Target, a lipid-binding hydrolase from Flavobacterium: MKILKNNIIKLLFGLLIFASFTSCDEGGNPDAGGTTTEAYAGDWFITITDAAGKVQVDHALHATYNTAANDNTMWVDDWTDKPKNKPVGWYLMSKITVNLENGTFSAPSQANLNDPGSTVTITDGKFEKGAGLSKSGKAVDKISFKATFSYAPSDVLTFTGVKRTGFLEDEY

Starting design, a 71-residue minibinder: MTPEEAAELALDYLGQDYDPDRVIDAGLMYRDGYRNAYYVIILYYDDDDDRERLARLRVDKDGNVYLEDLR

The site combines target strand residues, including Asp43, Tyr65, Asn66, Trp75, Asp77 and Met93, with loop residues such as Ala68, Leu113 and Asn114. The binder meets this mixed aromatic, aliphatic and polar surface with its own strands and loops. All structures and binding effects here are computed, not measured. Each variant is built on the best design so far, called the baseline, and compared with it.

## Variant 1: Ala26Met

Binder Ala26, in the first strand, only grazes target Ala68. Once Ala26Met is in the sequence, predicted affinity is lower, so alanine stays. The model cannot place the variant reliably, which leaves no contacts to inspect. A long side chain may be hard to accommodate here.

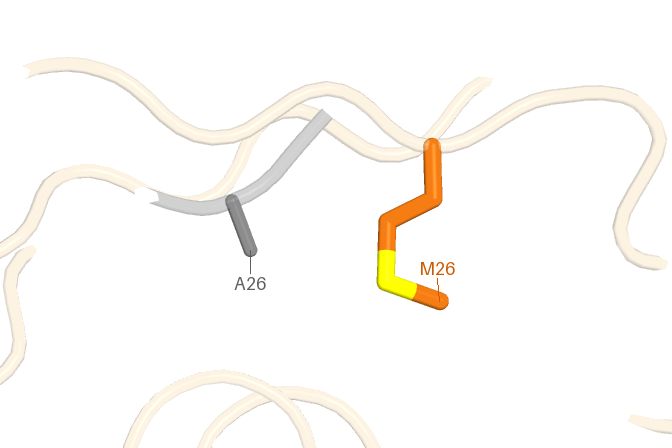
Ala26Met laid onto the baseline pose, with the old side chain gray and the new one orange; target residues, blue in close-ups, are too distant to appear. Dashes in these pictures mark polar contacts in a single prediction; the text counts only contacts that most of the models share.

## Variant 2: Leu28Tyr

Binder Leu28 sits in a loop and hydrogen bonds through its backbone to target Asn66. With Leu28Tyr, modelled binding is about unchanged, and leucine is kept. The pose shifts, and the tyrosine rests against target Pro30 and Thr35 and hydrogen bonds to the Gly33 backbone. These additions bring no evident gain, while the Asn66 bond, which needs no particular side chain, survives.

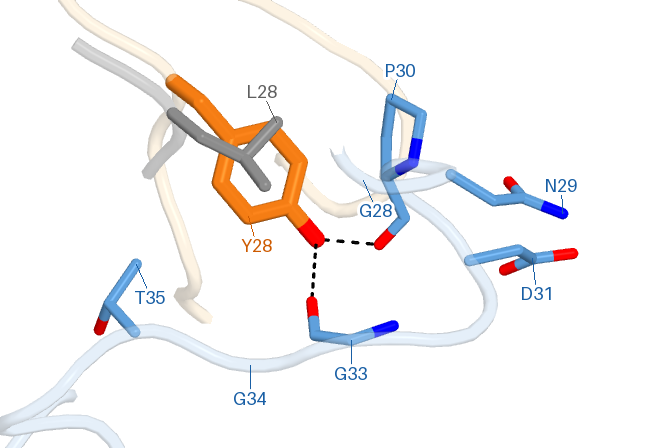
Leu28Tyr beside target Pro30, Gly33, Thr35 and their neighbours.

## Variant 3: Arg31Lys

Binder loop residue Arg31 forms a salt bridge with target Asp43 and lies against Gly42, Ala63, Tyr65 and Trp79. Set against the baseline, Arg31Lys is practically indistinguishable in predicted binding and is not carried forward. Lysine keeps the salt bridge but now contacts target Ala41 and Gly42, suggesting that charge matters more than the exact packing.

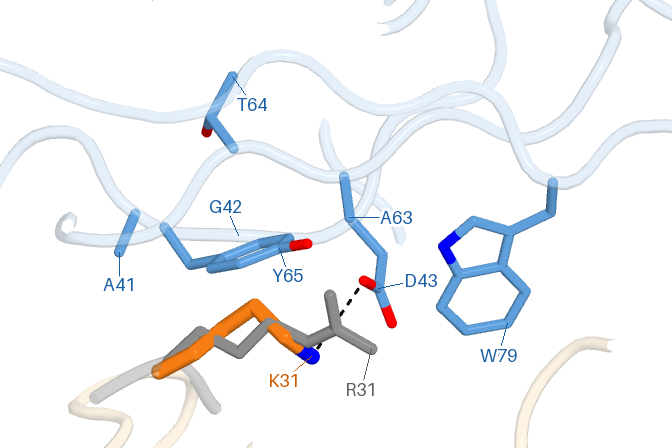
Arg31Lys with target residues including Gly42, Asp43, Tyr65 and Trp79.

## Variant 4: Ile24Ala/Asp25Ile

In the binder's first strand, Ile24 brushes target Leu113. Binder Asp25 sits against target Ala68 and Trp75, hydrogen bonding to Trp75 and to the Ala68 backbone. The Ile24Ala/Asp25Ile change seems to hurt predicted binding badly and is dropped. No dependable pose emerges. Isoleucine's side chain cannot supply the aspartate's hydrogen bonds, a plausible cause, but this variant does not separate the two replacements.

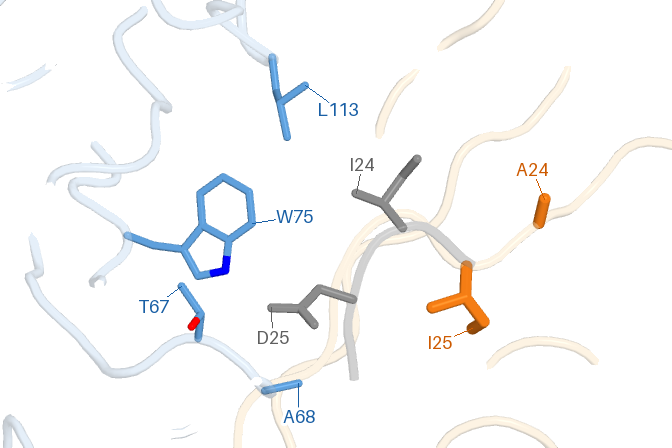
Ile24Ala/Asp25Ile laid onto the baseline pose, with target Thr67, Ala68, Trp75 and Leu113.

## Variant 5: Asp25Trp

Binder Asp25, the hydrogen-bond partner of target Ala68 and Trp75, is now replaced alone. By the model's reckoning, Asp25Trp is a far weaker binder than the baseline, which stands. Its placement is uncertain. The bulky indole lacks the carboxylate's acceptor oxygens and may also crowd the site.

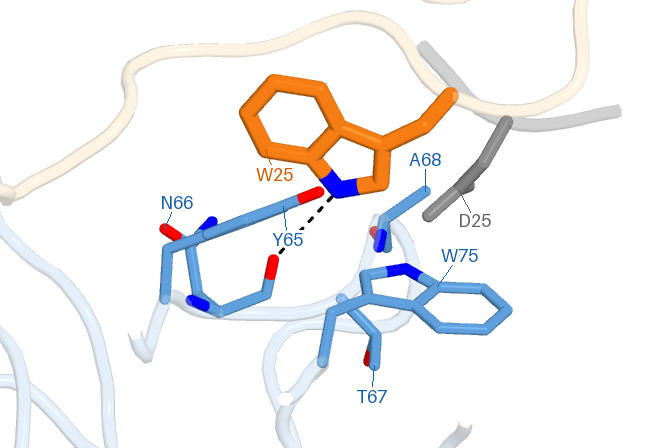
Asp25Trp with target Tyr65, Asn66, Thr67, Ala68 and Trp75.

## Variant 6: Asp25Leu

Leucine puts a nonpolar side chain of roughly aspartate's shape at binder position 25, next to target Ala68 and Trp75. For Asp25Leu, computed affinity decreases relative to the baseline, and aspartate stays. Again there is no trustworthy pose. Since even a similarly branched residue falls short, the polar contacts of Asp25 are probably what this spot requires.

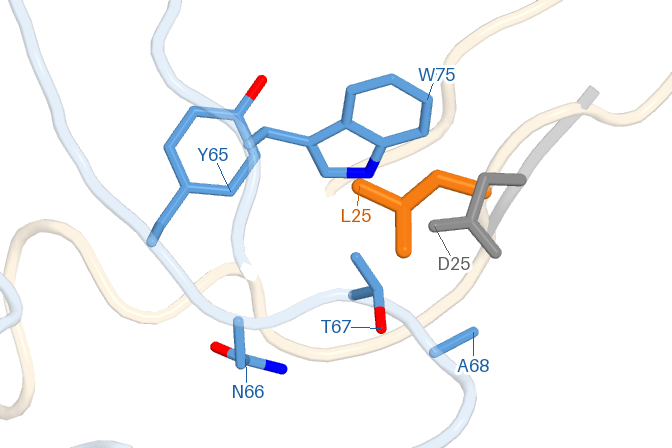
Asp25Leu laid onto the baseline pose, near target Tyr65 through Ala68 and Trp75.

## Variant 7: Asp21Glu

Binder Asp21, in the first strand, makes only marginal contact with target Lys5. Once Asp21Glu is in place, expected affinity is about the same, so the baseline is retained. Glutamate skims target Ile9, and elsewhere binder Glu4 meets target Phe21. Lengthening a peripheral side chain while keeping its charge appears to matter little.

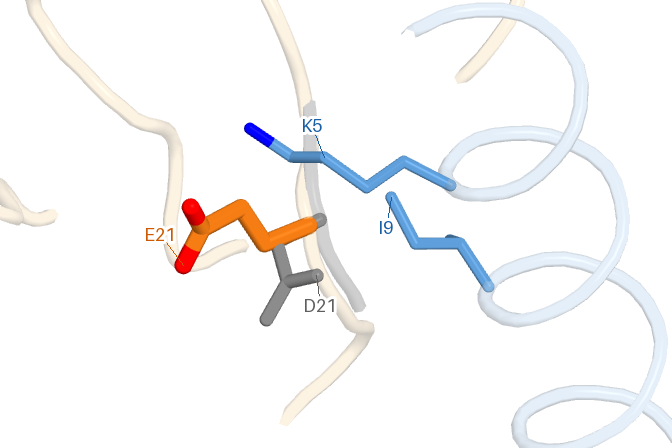
Asp21Glu with target Lys5 and Ile9, the earlier binder laid onto the variant's pose.

## Variant 8: Tyr39Trp/Ile41Leu

In the binder's second strand, Tyr39 lies against target Tyr65, Thr67 and Trp75 and hydrogen bonds to the backbone of Asn66 and Ala68. Binder Ile41 contacts target Trp75 and Met93. With Tyr39Trp/Ile41Leu, modelled binding deteriorates sharply, and neither replacement is kept. The model finds no convincing arrangement. A larger ring or altered branching could spoil the fit around target Trp75, and either or both may be responsible.

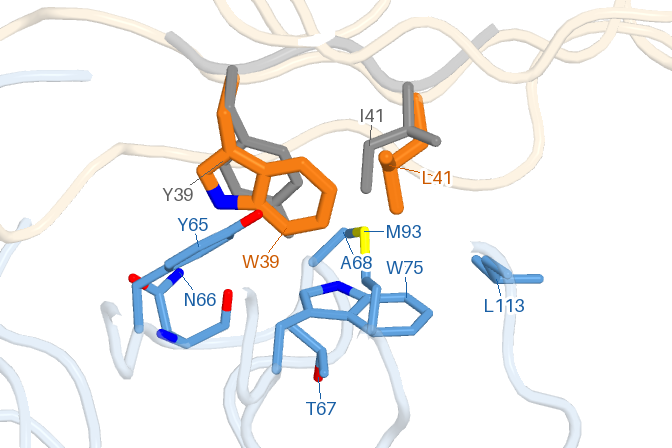
Tyr39Trp/Ile41Leu laid onto the baseline pose, with target residues including Tyr65, Thr67, Trp75 and Met93.

## Variant 9: Pro3Gly

Binder Pro3, in the first helix, has no persistent contact with the target. Set against the baseline, Pro3Gly is superior in predicted binding and becomes the new baseline. The pose shifts, but glycine has no lasting target contact either, so the contacts do not explain the gain. An indirect effect of greater backbone freedom is possible.

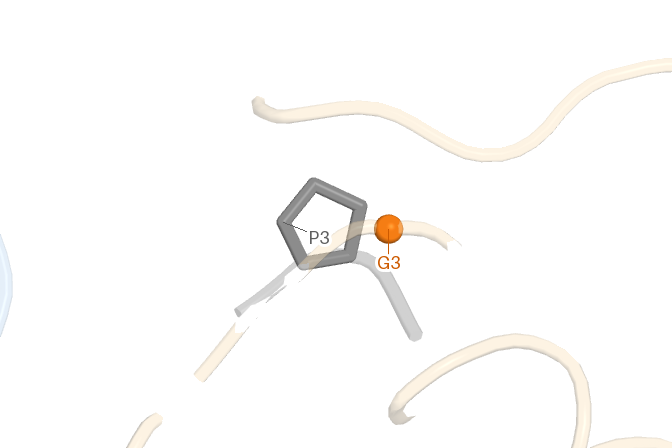
Pro3Gly, with no target residue near enough to be drawn.

## Variant 10: Ala26Tyr

Binder Ala26, still lightly touching target Ala68, is exchanged for an aromatic residue. The Ala26Tyr change seems to hurt computed binding greatly, and alanine remains. No reliable complex is obtained. Together with the methionine result, this suggests that the position has little room for bulk, however minor its contact looks.

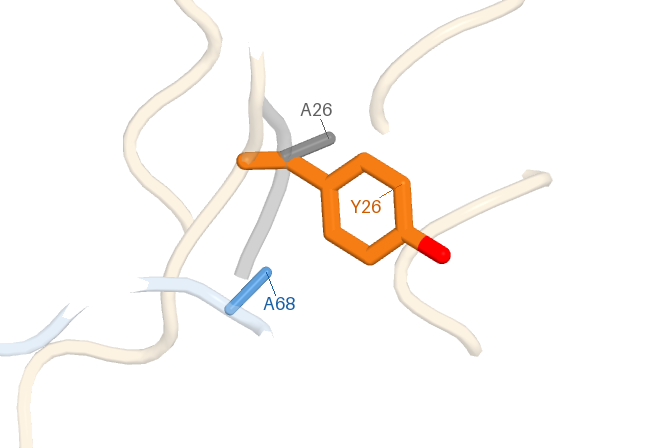
Ala26Tyr laid onto the baseline pose beside target Ala68.

## Variant 11: Tyr30Gln/Leu54Ala

Binder loop residue Tyr30 rests on target Thr35 and Glu38, hydrogen bonding to the latter. Binder Leu54, in the third strand, contacts target Met93 and Leu113. By the model's reckoning, Tyr30Gln/Leu54Ala binds about as well as the baseline, and it is not adopted.

In a shifted pose, Gln30 touches target Thr35 and makes a backbone hydrogen bond to Asn66, while Ala54 still reaches target Leu113. Binder Tyr39 gains contact with target Thr67, and binder Arg71 trades its hydrogen bond to target Asn114 for contact with Tyr91. Gains and losses may cancel.

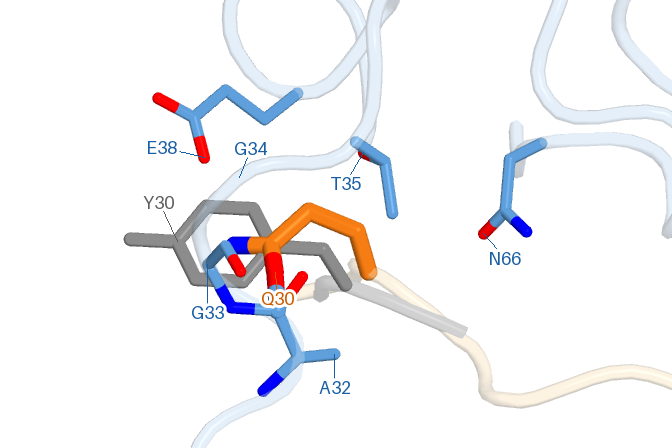
Tyr30Gln with target residues including Thr35, Glu38 and Asn66, the earlier binder laid onto the variant's pose.

## Variant 12: Arg31Asn

In the current baseline, binder Arg31 pairs with target Asp43 and leans on Tyr65. For Arg31Asn, predicted affinity decreases, so arginine stays. The pose moves, leaving asparagine with only glancing contacts to target Arg164, Thr165 and Gly166. Binder Asp25 picks up target Thr67, but binder Tyr39 loses target Trp75. The likely cost is the salt bridge, which a short neutral amide cannot form.

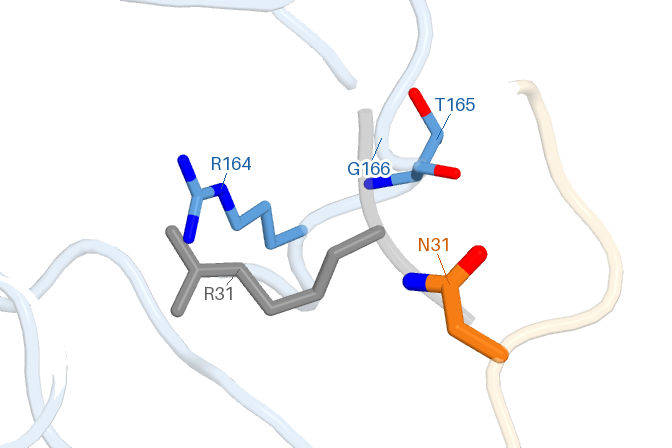
Arg31Asn with target Arg164, Thr165 and Gly166, the earlier binder laid onto the variant's pose.

## Variant 13: Ile41His

Binder Ile41 extends from the second strand onto target Trp75 and Met93. Once Ile41His is in the sequence, predicted affinity is far lower, and isoleucine is retained. The variant cannot be positioned with confidence. A polar imidazole is probably a poor match for this hydrophobic patch, where its nitrogens could lose water without finding partners.

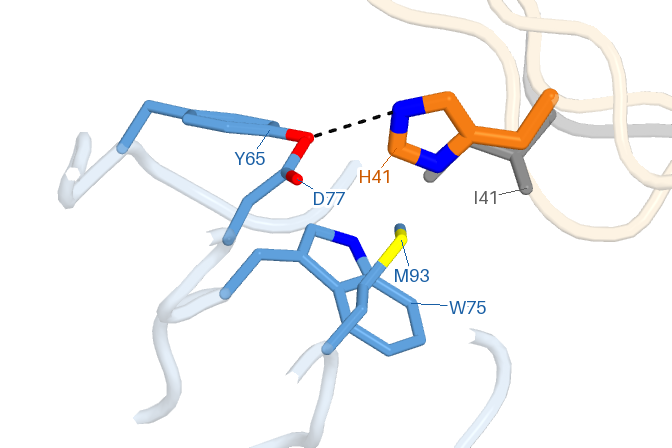
Ile41His among target Tyr65, Trp75, Asp77 and Met93.

## Variant 14: Arg31His

Histidine takes the place of binder Arg31, the loop residue that meets target Asp43 and Tyr65. With Arg31His, computed binding deteriorates, and the baseline holds. In a shifted pose, histidine touches target Gly42 and hydrogen bonds to its backbone and to Asp43, while binder Arg71 loses its bond to target Asn114. Histidine is mostly uncharged at neutral pH, so this agrees with the lysine and asparagine results in pointing to a preference for positive charge.

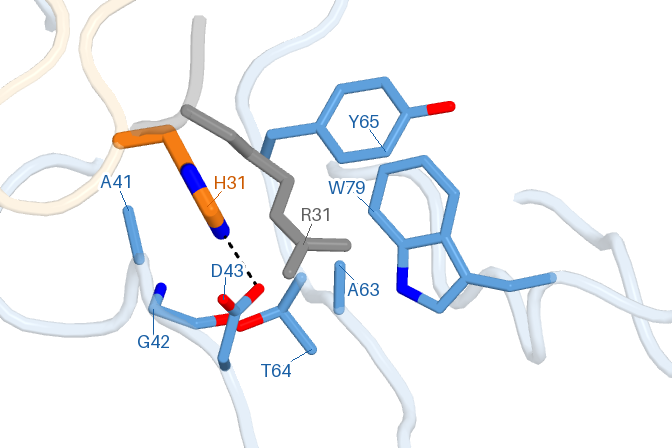
Arg31His with target residues including Gly42, Asp43, Tyr65 and Trp79.

## Variant 15: Leu54Ser

Binder Leu54 makes nonpolar contacts from the third strand to target Met93 and Leu113. Set against the baseline, Leu54Ser is superior in modelled binding and is carried forward alongside Pro3Gly. The pose adjusts, and serine hydrogen bonds to the backbone of target Leu113. Alanine, which has no hydroxyl, brought no net gain, so the bond may matter more than small size. That comparison is tentative because alanine came paired with Tyr30Gln.

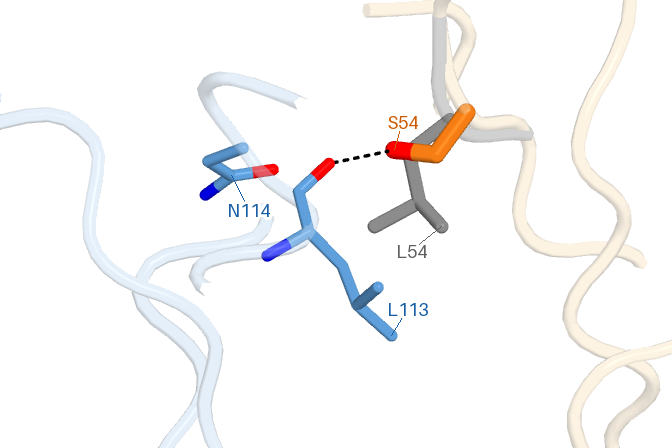
Leu54Ser with target Leu113 and Asn114, the earlier binder laid onto the variant's pose.

## Variant 16: Arg22Asp

Binder Arg22, in the first strand, scarcely reaches target Phe13. The Arg22Asp change seems to hurt predicted binding severely and is discarded. The binder adopts a different pose, in which the aspartate has no consistent target partner. So faint an original contact does not explain the loss. Reversing the charge between binder Asp21 and Asp25 might unsettle an already acidic strand.

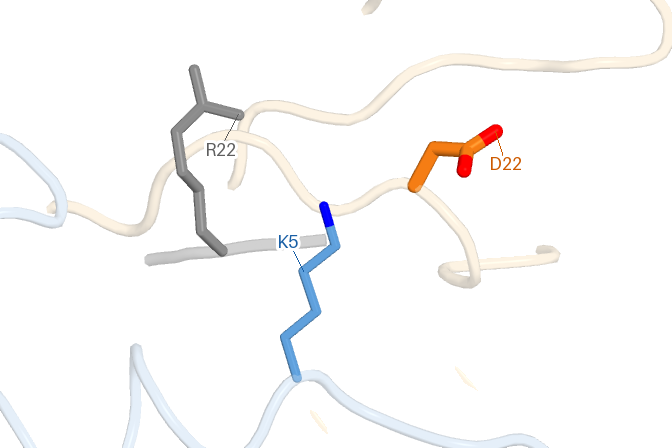
Arg22Asp with target Lys5, the earlier binder laid onto the variant's pose.

## Variant 17: Tyr39Leu/Arg56His

Binder Tyr39 contacts target Tyr65, Thr67 and Trp75 and hydrogen bonds to the Asn66 and Ala68 backbone. Binder Arg56, in the third strand, now only brushes target Tyr65, Asp77 and Trp79. By the model's reckoning, Tyr39Leu/Arg56His is a stronger binder, and both replacements enter the baseline.

The pose shifts, with Leu39 against target Tyr65 and His56 against target Met93. Binder Arg31 switches its salt bridge from target Asp43 to Asp77, and binder Met29 gains target Ala68. Less favorably, binder Tyr30 leaves target Glu38, and binder Asp32 approaches the like-charged target Asp43. The benefit may come from this overall reseating and cannot be assigned to either replacement alone.

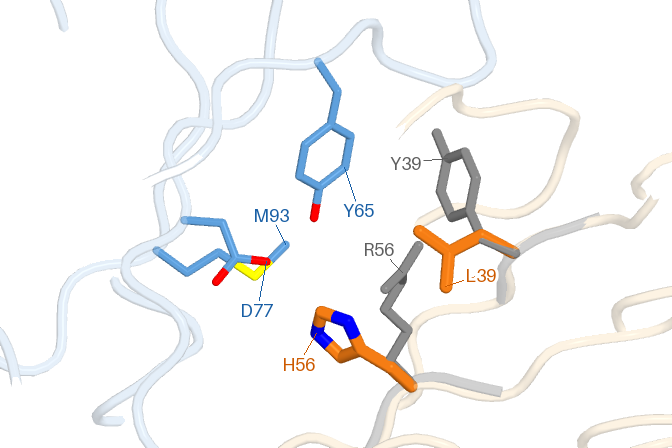
Tyr39Leu/Arg56His with target Tyr65, Asp77 and Met93, the earlier binder laid onto the variant's pose.

## Variant 18: Glu52Lys/Arg71Pro

Binder Glu52, in the third strand, grazes target Pro116. The binder's terminal Arg71 forms a salt bridge with target Asp77 and a hydrogen bond to Asn114. For Glu52Lys/Arg71Pro, expected affinity decreases steeply, and the baseline is unchanged.

In the shifted pose, Lys52 rests on target Pro116, while Pro71 has no stable partner. Binder Arg31 and Arg51 lose their salt bridges to target Asp77 and Asp115, respectively. New contacts from binder Ser54 to target Leu113, and from binder His56 to target Asp77 and Trp79, apparently do not compensate. Lost charge pairing is a likely cause, though each replacement's share is unknown.

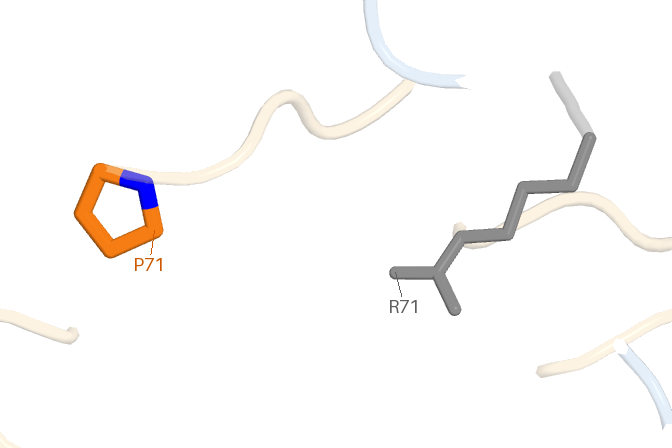
Arg71Pro, the earlier binder laid onto the variant's pose, with no target residue close enough to show.

## The resulting design

The best design overall carries Pro3Gly/Tyr39Leu/Leu54Ser/Arg56His: MTGEEAAELALDYLGQDYDPDRVIDAGLMYRDGYRNAYLVIILYYDDDDDRERSAHLRVDKDGNVYLEDLR

It is predicted to bind far better than the starting design, and its interface is modelled with confidence.

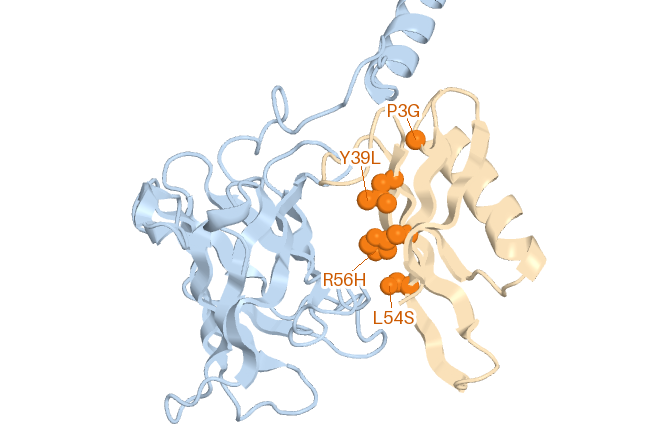
The whole final complex, with the target pale blue, the binder pale orange and the side chains that differ from the start as orange spheres.

## What this target wants

The predictions favor a binder that meets target Trp75 with both polar and nonpolar partners. Binder Asp25 hydrogen bonds to it and to the Ala68 backbone, while binder Ile41 and Ile24 supply aliphatic packing. Nearby, binder Leu28 and Tyr30 hold target Asn66 through their backbones, and their side chains appear more tolerant of change.

Positive charge is favored toward the target's aspartates. Binder position 31 does best with arginine or, in the earlier pose, lysine. In the final model, binder Arg31 and Arg71 pair with target Asp77, and binder Arg51 with target Asp115, although positions 51 and 71 are not tested alone. The predictions also favor serine at binder position 54 beside the target Leu113 backbone, Leu39 and His56 together against target Tyr65 and Met93, and, for unclear reasons, glycine at binder position 3.

In the binder, they argue against bulk at position 26, hydrophobic replacements at 25, neutral residues at 31, histidine at 41 and charge reversal at 22, as well as the pairs Tyr39Trp/Ile41Leu and Glu52Lys/Arg71Pro.